The target is a bacterial toxin 30 domain-containing protein from Bacilli.

Target sequence: MSRIPKEANKRVLTPQPGKVTEGFEYTWKTSEGAKMTVRVHGPDASAPAGSNAANDWVVRVQQGKKYLDPISGEFQPPGISRPNSEFYNEELINNTNIPIQAPKK

Starting nanobody, numbered sequentially along the chain: QVQLQESGGGLVQAGGSLRLSCAASGSLDGYVRFGWYRQAPGKLRELVAAIMINGRTYYADSVKGRFTISRDNAKNTVYLQMNSLKAEDTAVYYCNAWLYPSPLVYDYWGQGTQVTVSS

Co-folded model of the target and the binder:
């Protein structure tokens, strides 16, 4: 798993009351041309009750459109969040929002 | 830097129990997840159990109900309690740790401890 390079584009998320109010996103391309996205945000009041994203600061790691699953250590297909997808899995969706310690200033 | 050292492996008869320990040295700031993996000869390394910073645990189907992962924060040590051991549990067991916030790193592995289950 690659580090976030110093050259990564950093974007501060727009605060949205009742949803995500703090966060930032890093984007870059690997030497192989894959787009990487690392999104960090505080608790999301609109997230499903009991989910990681509802209760915790979380990080989500994307390679292209796939999401890192911290249990397997592998990136999961983009359909895991769509109910009609063959890849749909609510537990895996929740796991891709990886709980972290709240960032220090 | 974090270093991970496994202990507690050995030879045990089927039906027996072992407790593996993984001692972490160094700073665990940004700790996200510890995991236990295993690898038998000729097989791919597989996740056995994981424990997240929020206390949520995950187990491979083949070990559910028999293995328990836990963490002692005061000792910076992660345990794998292995009960009702079977021959198919024979493998080298590896401790693994992920740390955040920076960088996102799939970072630290122990050197492994052998578990051998005899009939």
């Amino acid at each position: 798993m690659s580090r976030i390079p110093k050259e990564a584009n950093k974007r501060v998320l727009t605060p949205q009351p009742g949803k995500v109010t703090e966060g930032f996103e890093y984007t870059w391309k690997t030497s192989e041309g894959a787009k990487m996205t690392v999104r960090v945000h505080g608790p999301d009041a609109s997230a499903p009750a009991g989910s990681n994203a509802a209760n915790d600061w979380v990080v989500r790691v994307q390679q292209g459109k796939k999401y890192l699953d911290p249990i397997s250590g592998e990136f999961q297909p983009p359909g895991i969040s769509r109910p009609n997808s063959e890849f749909y899995n609510e537990e895996l969706i929740n796991n891709t929002n990886i709980p972290i310690q709240a960032p220090k200033k | 830097q974090v270093q991970l050292q496994e202990s507690g492996g050995g030879l045990v008869q089927a039906g027996g129990s072992l407790r593996l320990s993984c001692a972490a040295s160094g700073s665990l700031d940004g700790y996200v997840r510890f995991g236990w993996y295993r690898q038998a000869p000729g097989k791919l390394r597989e996740l056995v159990a994981a424990i997240m910073i929020n206390g949520r645990t995950y187990y491979a189907d083949s070990v559910k109900g028999r293995f328990t992962i836990s963490r002692d924060n005061a000792k910076n040590t992660v345990y794998l309690q292995m009960n009702s051991l079977k021959a198919e549990d024979t493998a080298v067991y590896y401790c693994n740790a992920w740390l955040y916030p920076s960088p996102l790193v799939y970072d630290y592995w122990g050197q492994g401890t052998q578990v051998t289950v005899s009939s």

Every structure and outcome here reflects a computational prediction, not a laboratory measurement.

The first trial is D29→G/M52→K. Binder D29 in CDR1 grazes target Q101, and M52 in CDR2 rests against target P70. The computed effect, relative to the starting baseline, is strongly negative for binding. No reliable pose emerges. A charged lysine may suit the nonpolar proline ring poorly, though glycine could also loosen CDR1.

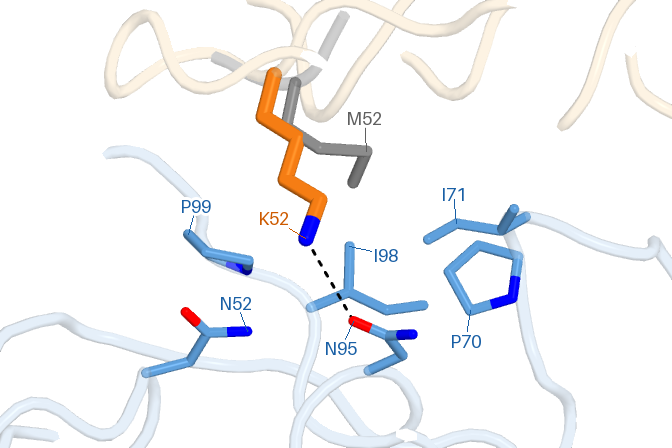
M52→K near target P70, I71 and P99, with the old side chain gray, the new one orange and target residues blue. Only one of the repeated predictions is pictured each time, with dashes for its possible hydrogen bonds; only those that persist from model to model count as bonds in the text.

Next comes G30→L/I53→F. Binder G30 hydrogen-bonds through its backbone to target Q101, while I53 in CDR2 lies against target P99 and Q101. Predicted affinity is similar to the baseline's. L30 makes no lasting contact and binder W98 loses target M1, but F53 adds target I100. The extra packing may offset the losses.

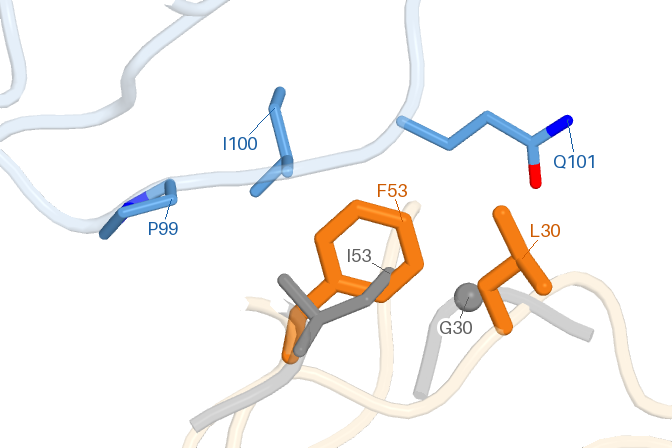
G30→L/I53→F with target P99, I100 and Q101.

In N54→H/W98→M, binder N54 starts out hydrogen-bonded to target N52 and resting on P99, and W98 in CDR3 covers target M1, L68, P70 and G73. Set against the baseline, the variant is a weaker predicted binder. Its placement is uncertain. Methionine lacks tryptophan's broad face and histidine may miss asparagine's hydrogen bond, so either could be responsible.

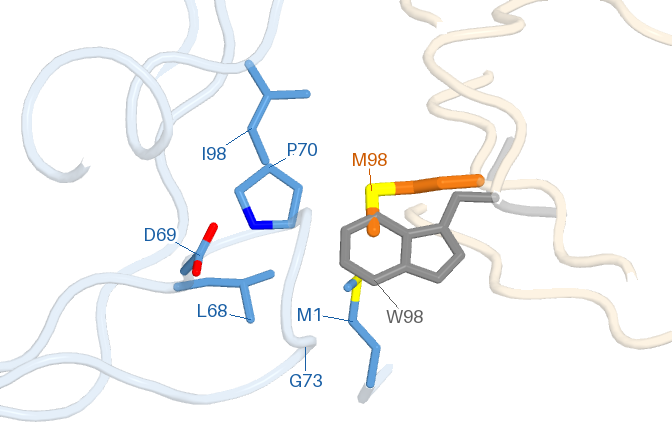
W98→M among target M1, L68, P70 and G73.

Y58→P/Y100→L replaces two binder tyrosines, one in CDR2 against target I71 and one in CDR3 against target I100. The complex is predicted to form less readily, and no dependable pose is found. Proline removes an aromatic ring and may distort the backbone, but its effect cannot yet be separated from leucine's.

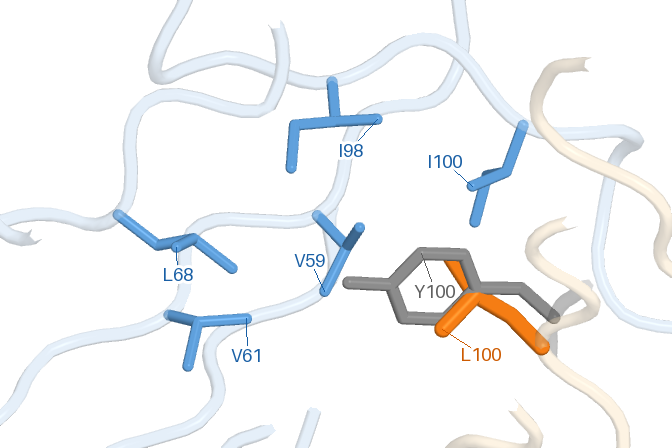
Y100→L near target V59, I98 and I100.

I53→M/V105→A changes the binder's contact with target P99 and Q101, along with a CDR3 valine that skims target M1 and R3. In the model, this variant holds the target about as tightly as the baseline. M53 adds target I100, A105 brushes target M1 and S2, and binder G30 loses its hydrogen bond. Position 53 appears to accept different hydrophobic shapes.

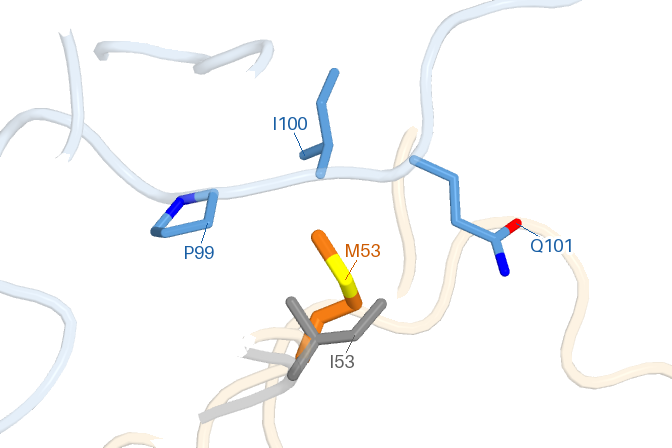
I53→M beside target P99, I100 and Q101.

R33→K/I53→V pairs another substitution at that site with one in CDR1, where binder R33 lies on target P70 and hydrogen-bonds to its backbone. The variant shows essentially unchanged predicted binding. K33 keeps the hydrogen bond without the packing, and V53 exchanges target Q101 for I100. Binder M52 loses target P70, while W98 trades target L68 and G73 for I98. Either basic side chain evidently can donate the hydrogen bond.

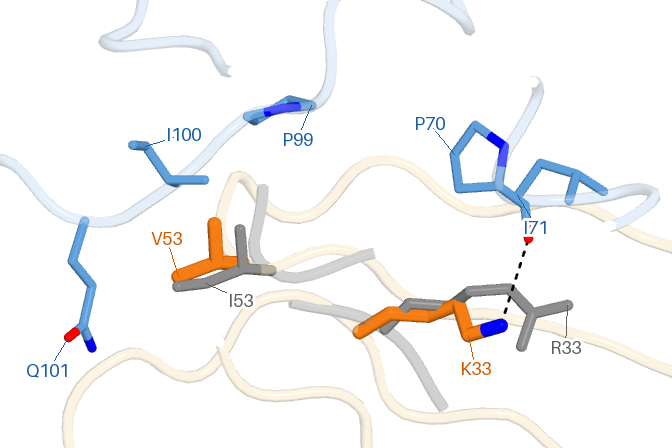
R33→K/I53→V with target P70, I71 and P99 through Q101.

G30→R/L104→I alters the glycine bonded to target Q101 and a CDR3 leucine in light contact with target S2, R3 and V38. The computed result is flat for binding. R30 only grazes Q101, and I104 finds no stable partner. Binder V32 gains packing on target I100 and Y106 a hydrogen bond to target R3, perhaps compensating. The baseline stands.

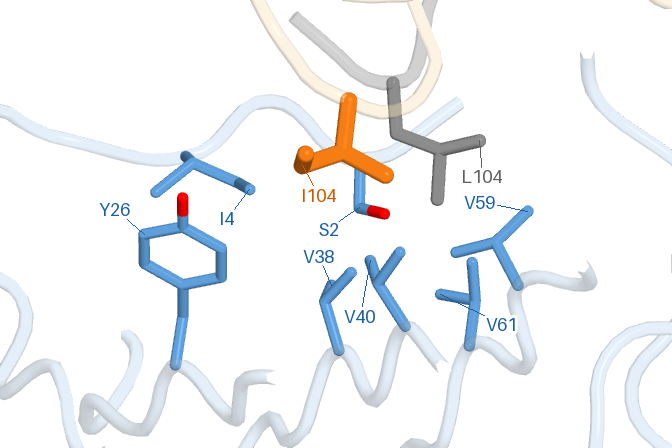
L104→I near target S2, I4 and V38.

Y58→R/Y106→L removes the binder ring that rests on target I71 and a CDR3 tyrosine with no persistent contact. Predicted affinity is lower than the baseline's, and the pose is unresolved. Both variants lacking Y58 have now fared worse, suggesting that I71 favors an aromatic partner, although neither isolates that substitution.

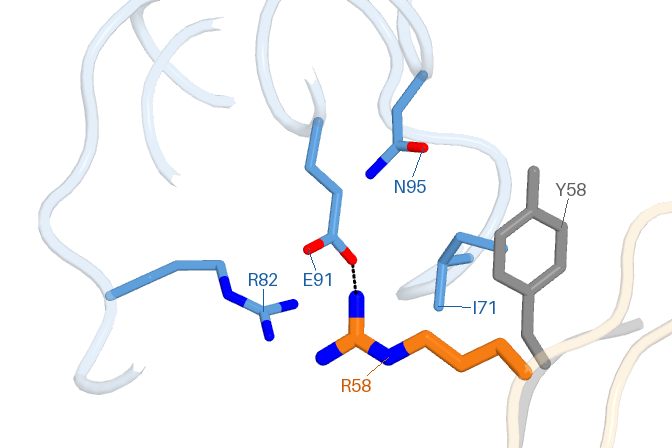
Y58→R near target I71, R82, E91 and N95.

Y100→L/D107→R revisits the binder tyrosine on target I100 and reverses the charge of a CDR3 aspartate that makes no steady contact. This variant is a stronger predicted binder and becomes the baseline. L100 settles against target I98, R107 brushes target G73, and binder N54 gains a hydrogen bond to target D56. The binder's G30 bond and W98 contact with target M1 disappear. The contacts do not clearly explain the gain, but leucine's tolerance here points toward proline as the problem in Y58→P/Y100→L.

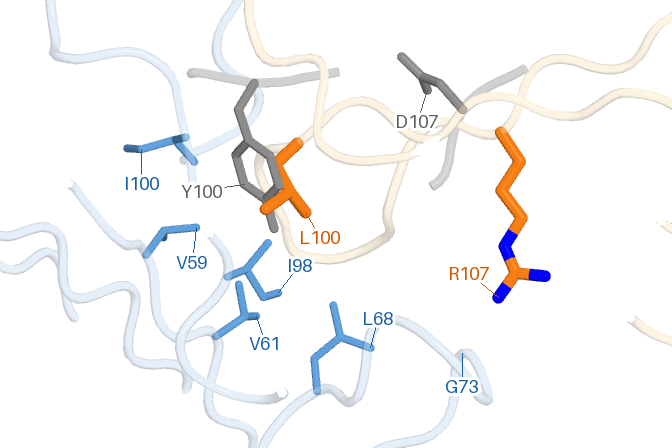
Y100→L/D107→R with target G73, I98 and I100.

M52→E/Y58→D puts acids in place of the binder residues covering target P70 and I71. The complex is predicted to form far less readily, with no credible pose. Carboxylates are costly to strip of water, and these nonpolar target side chains probably offer little in return.

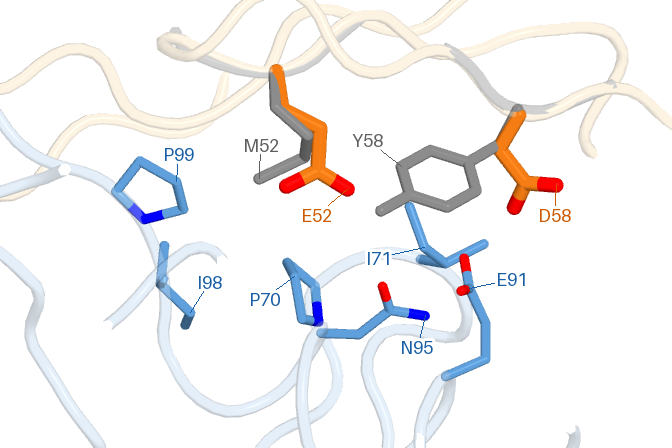
M52→E/Y58→D, laid onto the earlier design's pose, near target P70, I71 and E91.

In V32→I/N54→E, binder V32 in CDR1 initially touches target I98, while N54 rests on target P99 and hydrogen-bonds to N52 and D56. The variant is expected to bind much more loosely, and it cannot be placed reliably. Glutamate cannot ordinarily donate hydrogen bonds and may be repelled by D56. Crowding by isoleucine could also contribute.

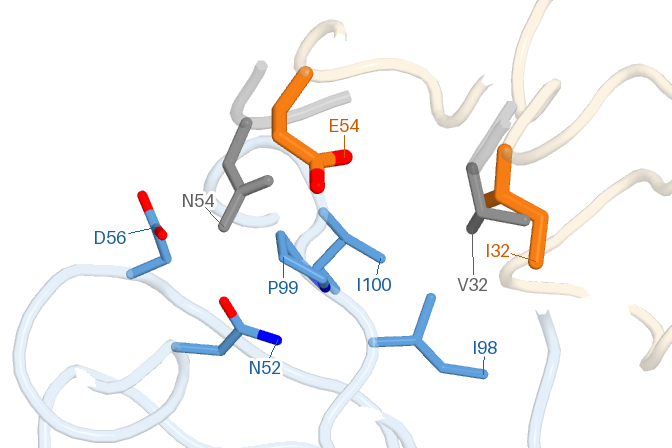
V32→I/N54→E with target N52, D56, I98 and P99.

R56→L/P101→S changes a CDR2 arginine at the edge of target N52, N94 and N95, and a CDR3 proline lying against target R3 and I4. The variant shows much poorer predicted binding. No pose is trustworthy. Leucine may be ill suited to the polar asparagine cluster, while serine gives up proline's packing surface and rigidity.

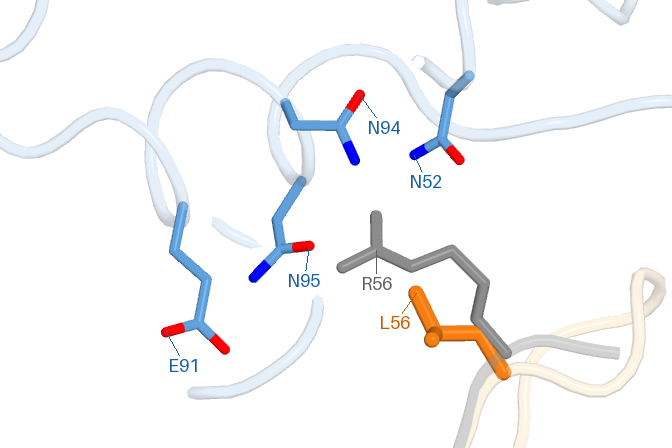
R56→L near target N52, E91, N94 and N95.

W98→T/R107→L replaces the binder tryptophan on target P70 and G73 and the arginine just reaching G73. The computed effect is strongly negative for binding, and the pose is again undetermined. Threonine probably cannot cover the surface that tryptophan does, consistent with the earlier methionine variant, though losing R107 may matter too.

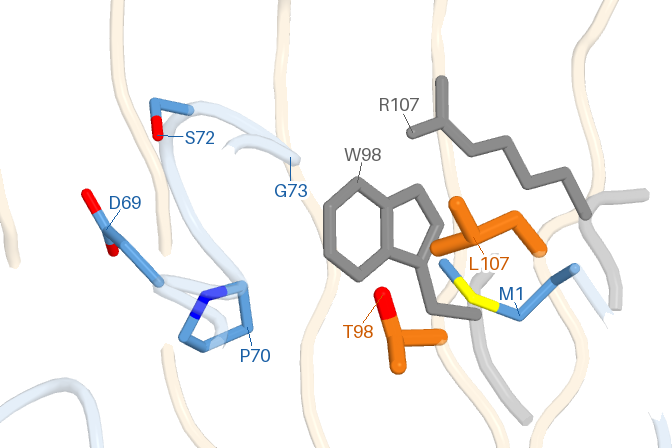
W98→T/R107→L near target D69, P70, S72 and G73.

V32→M/V105→I enlarges two binder valines, the first against target I98 and the second glancing off target L68. Predicted affinity is lower than the baseline's. M32 adds target I100, I105 reaches target M1, V38 and V61, and binder R33 regains packing on target P70. However, binder N54 loses its bond to target D56, and Y106 leaves target R3. The added bulk may displace more useful interactions.

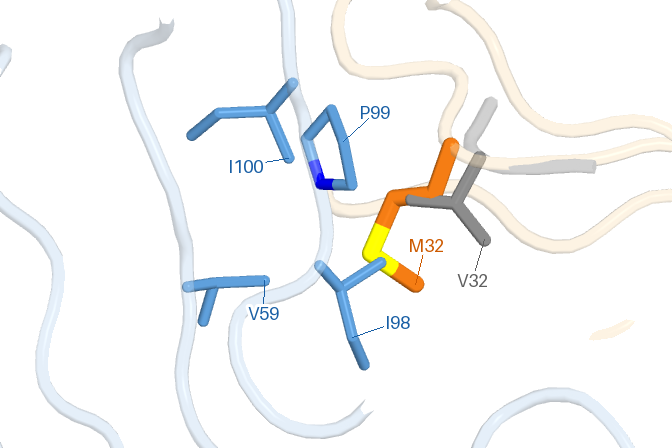
V32→M beside target V59, I98 and I100.

R33→K/P103→L alters the binder's hydrogen-bond donor to the target P70 backbone and a CDR3 proline that skirts target R3 and W28. The variant is a stronger predicted binder, and both substitutions enter the baseline. K33 preserves the bond, L103 nestles against target I4, and binder R56 gains a hydrogen bond to the target G50 backbone, although Y106 loses target R3. Since lysine appeared earlier in a neutral pair, leucine's nonpolar reach is a plausible but unproven source of the gain.

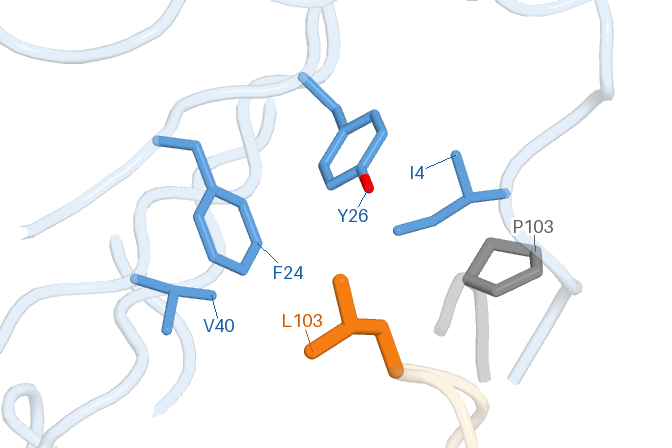
P103→L, with the old binder laid onto the new pose, near target I4, F24, Y26 and V40.

K33→R/V105→F restores arginine at the contact with the target P70 backbone and enlarges a binder valine that now has no regular partner. The complex is predicted to form less readily. R33 keeps the hydrogen bond, F105 forms a backbone-to-backbone bond with target S2, and binder L103 gains target F24, but W98 loses target L68. That loss may contribute, though the contacts give no clear explanation.

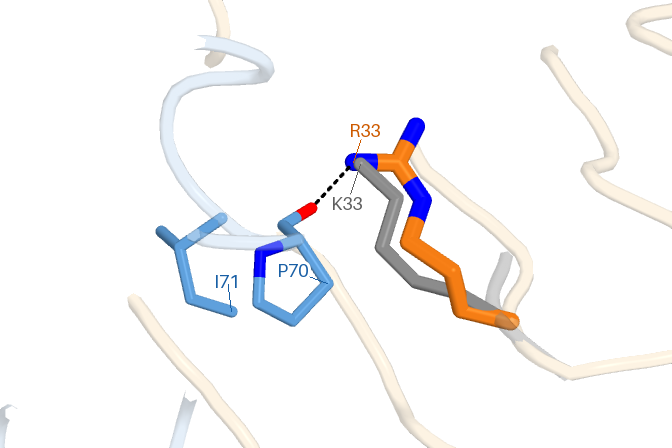
K33→R beside target P70 and I71.

L104→Q/V105→F combines the same phenylalanine with a substitution of the binder leucine now resting on target R3. The variant is expected to bind about as tightly as the baseline, which is retained. Q104 keeps R3 and hydrogen-bonds to the target I4 backbone, F105 skims target M1 and S2, and binder L103 again reaches target F24. Either arginine caused the preceding decline or glutamine offsets a cost of phenylalanine.

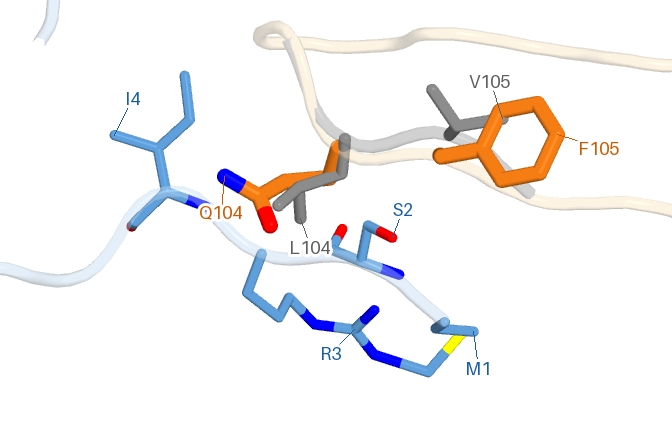
L104→Q/V105→F along target M1, S2, R3 and I4.

L100→Y/L104→Q restores tyrosine where binder L100 only lightly meets target V59 and I100, and again replaces the leucine on target R3. The variant shows better predicted binding and becomes the baseline. Y100 packs against both V59 and I100, and Q104 lies against target S2. Binder L103 gains target M1 and R3 and a backbone-to-backbone bond with S2, while V32 loses target I98. The larger ring probably fills the hydrophobic patch better as CDR3 settles along the target's N-terminus, but neither substitution can take sole credit.

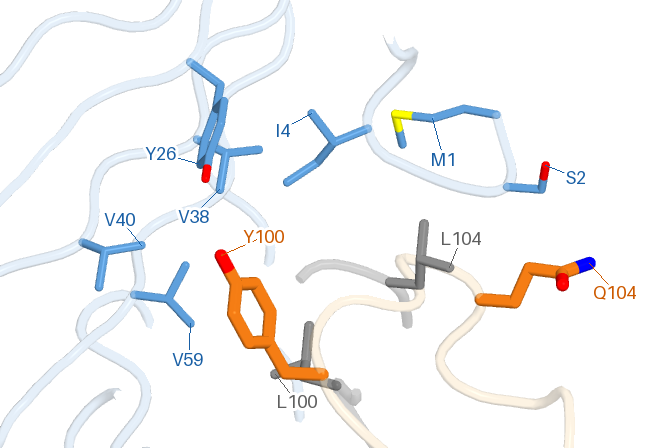
L100→Y/L104→Q with target M1, S2, V38 and V59.

This variant is the best overall, with a confidently modelled interface and far better predicted binding than the start. It carries R33→K/P103→L/L104→Q/D107→R, with Y100 restored.

Final sequence: QVQLQESGGGLVQAGGSLRLSCAASGSLDGYVKFGWYRQAPGKLRELVAAIMINGRTYYADSVKGRFTISRDNAKNTVYLQMNSLKAEDTAVYYCNAWLYPSLQVYRYWGQGTQVTVSS

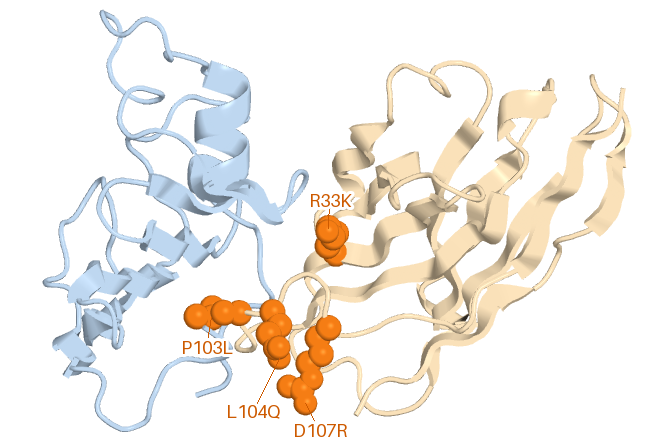
The whole final complex, with the target pale blue, the binder pale orange and side chains that differ from the start as orange spheres.

For this target, the predictions favor broad nonpolar contacts bordered by hydrogen bonds. Binder M52, Y58 and W98 cover target L68, P70, I71 and I98, and Y100 meets target V59 and I100. Binder position 53 accepts several hydrophobic side chains against target P99. Leucine suits binder position 103, where it ultimately contacts target M1, R3, W28, V38 and V61, with Q104 alongside target S2.

The polar contacts call for a donor such as binder K33 at the target P70 backbone, a small neutral amide like N54 at target N52 and D56, and a long donor like R56 at target N52 and the G50 backbone. Binder G30, Y58 and Y106 add hydrogen bonds to target Q101, N95 and the S72 backbone, respectively. Binder R107 is retained without a clear contact role.

Because every trial pairs two substitutions, the cautions are inferences. The predictions disfavor charges at binder positions 52 and 58, an acid at 54, smaller side chains at 98, extra bulk at 32, and removing R56 and P101 together.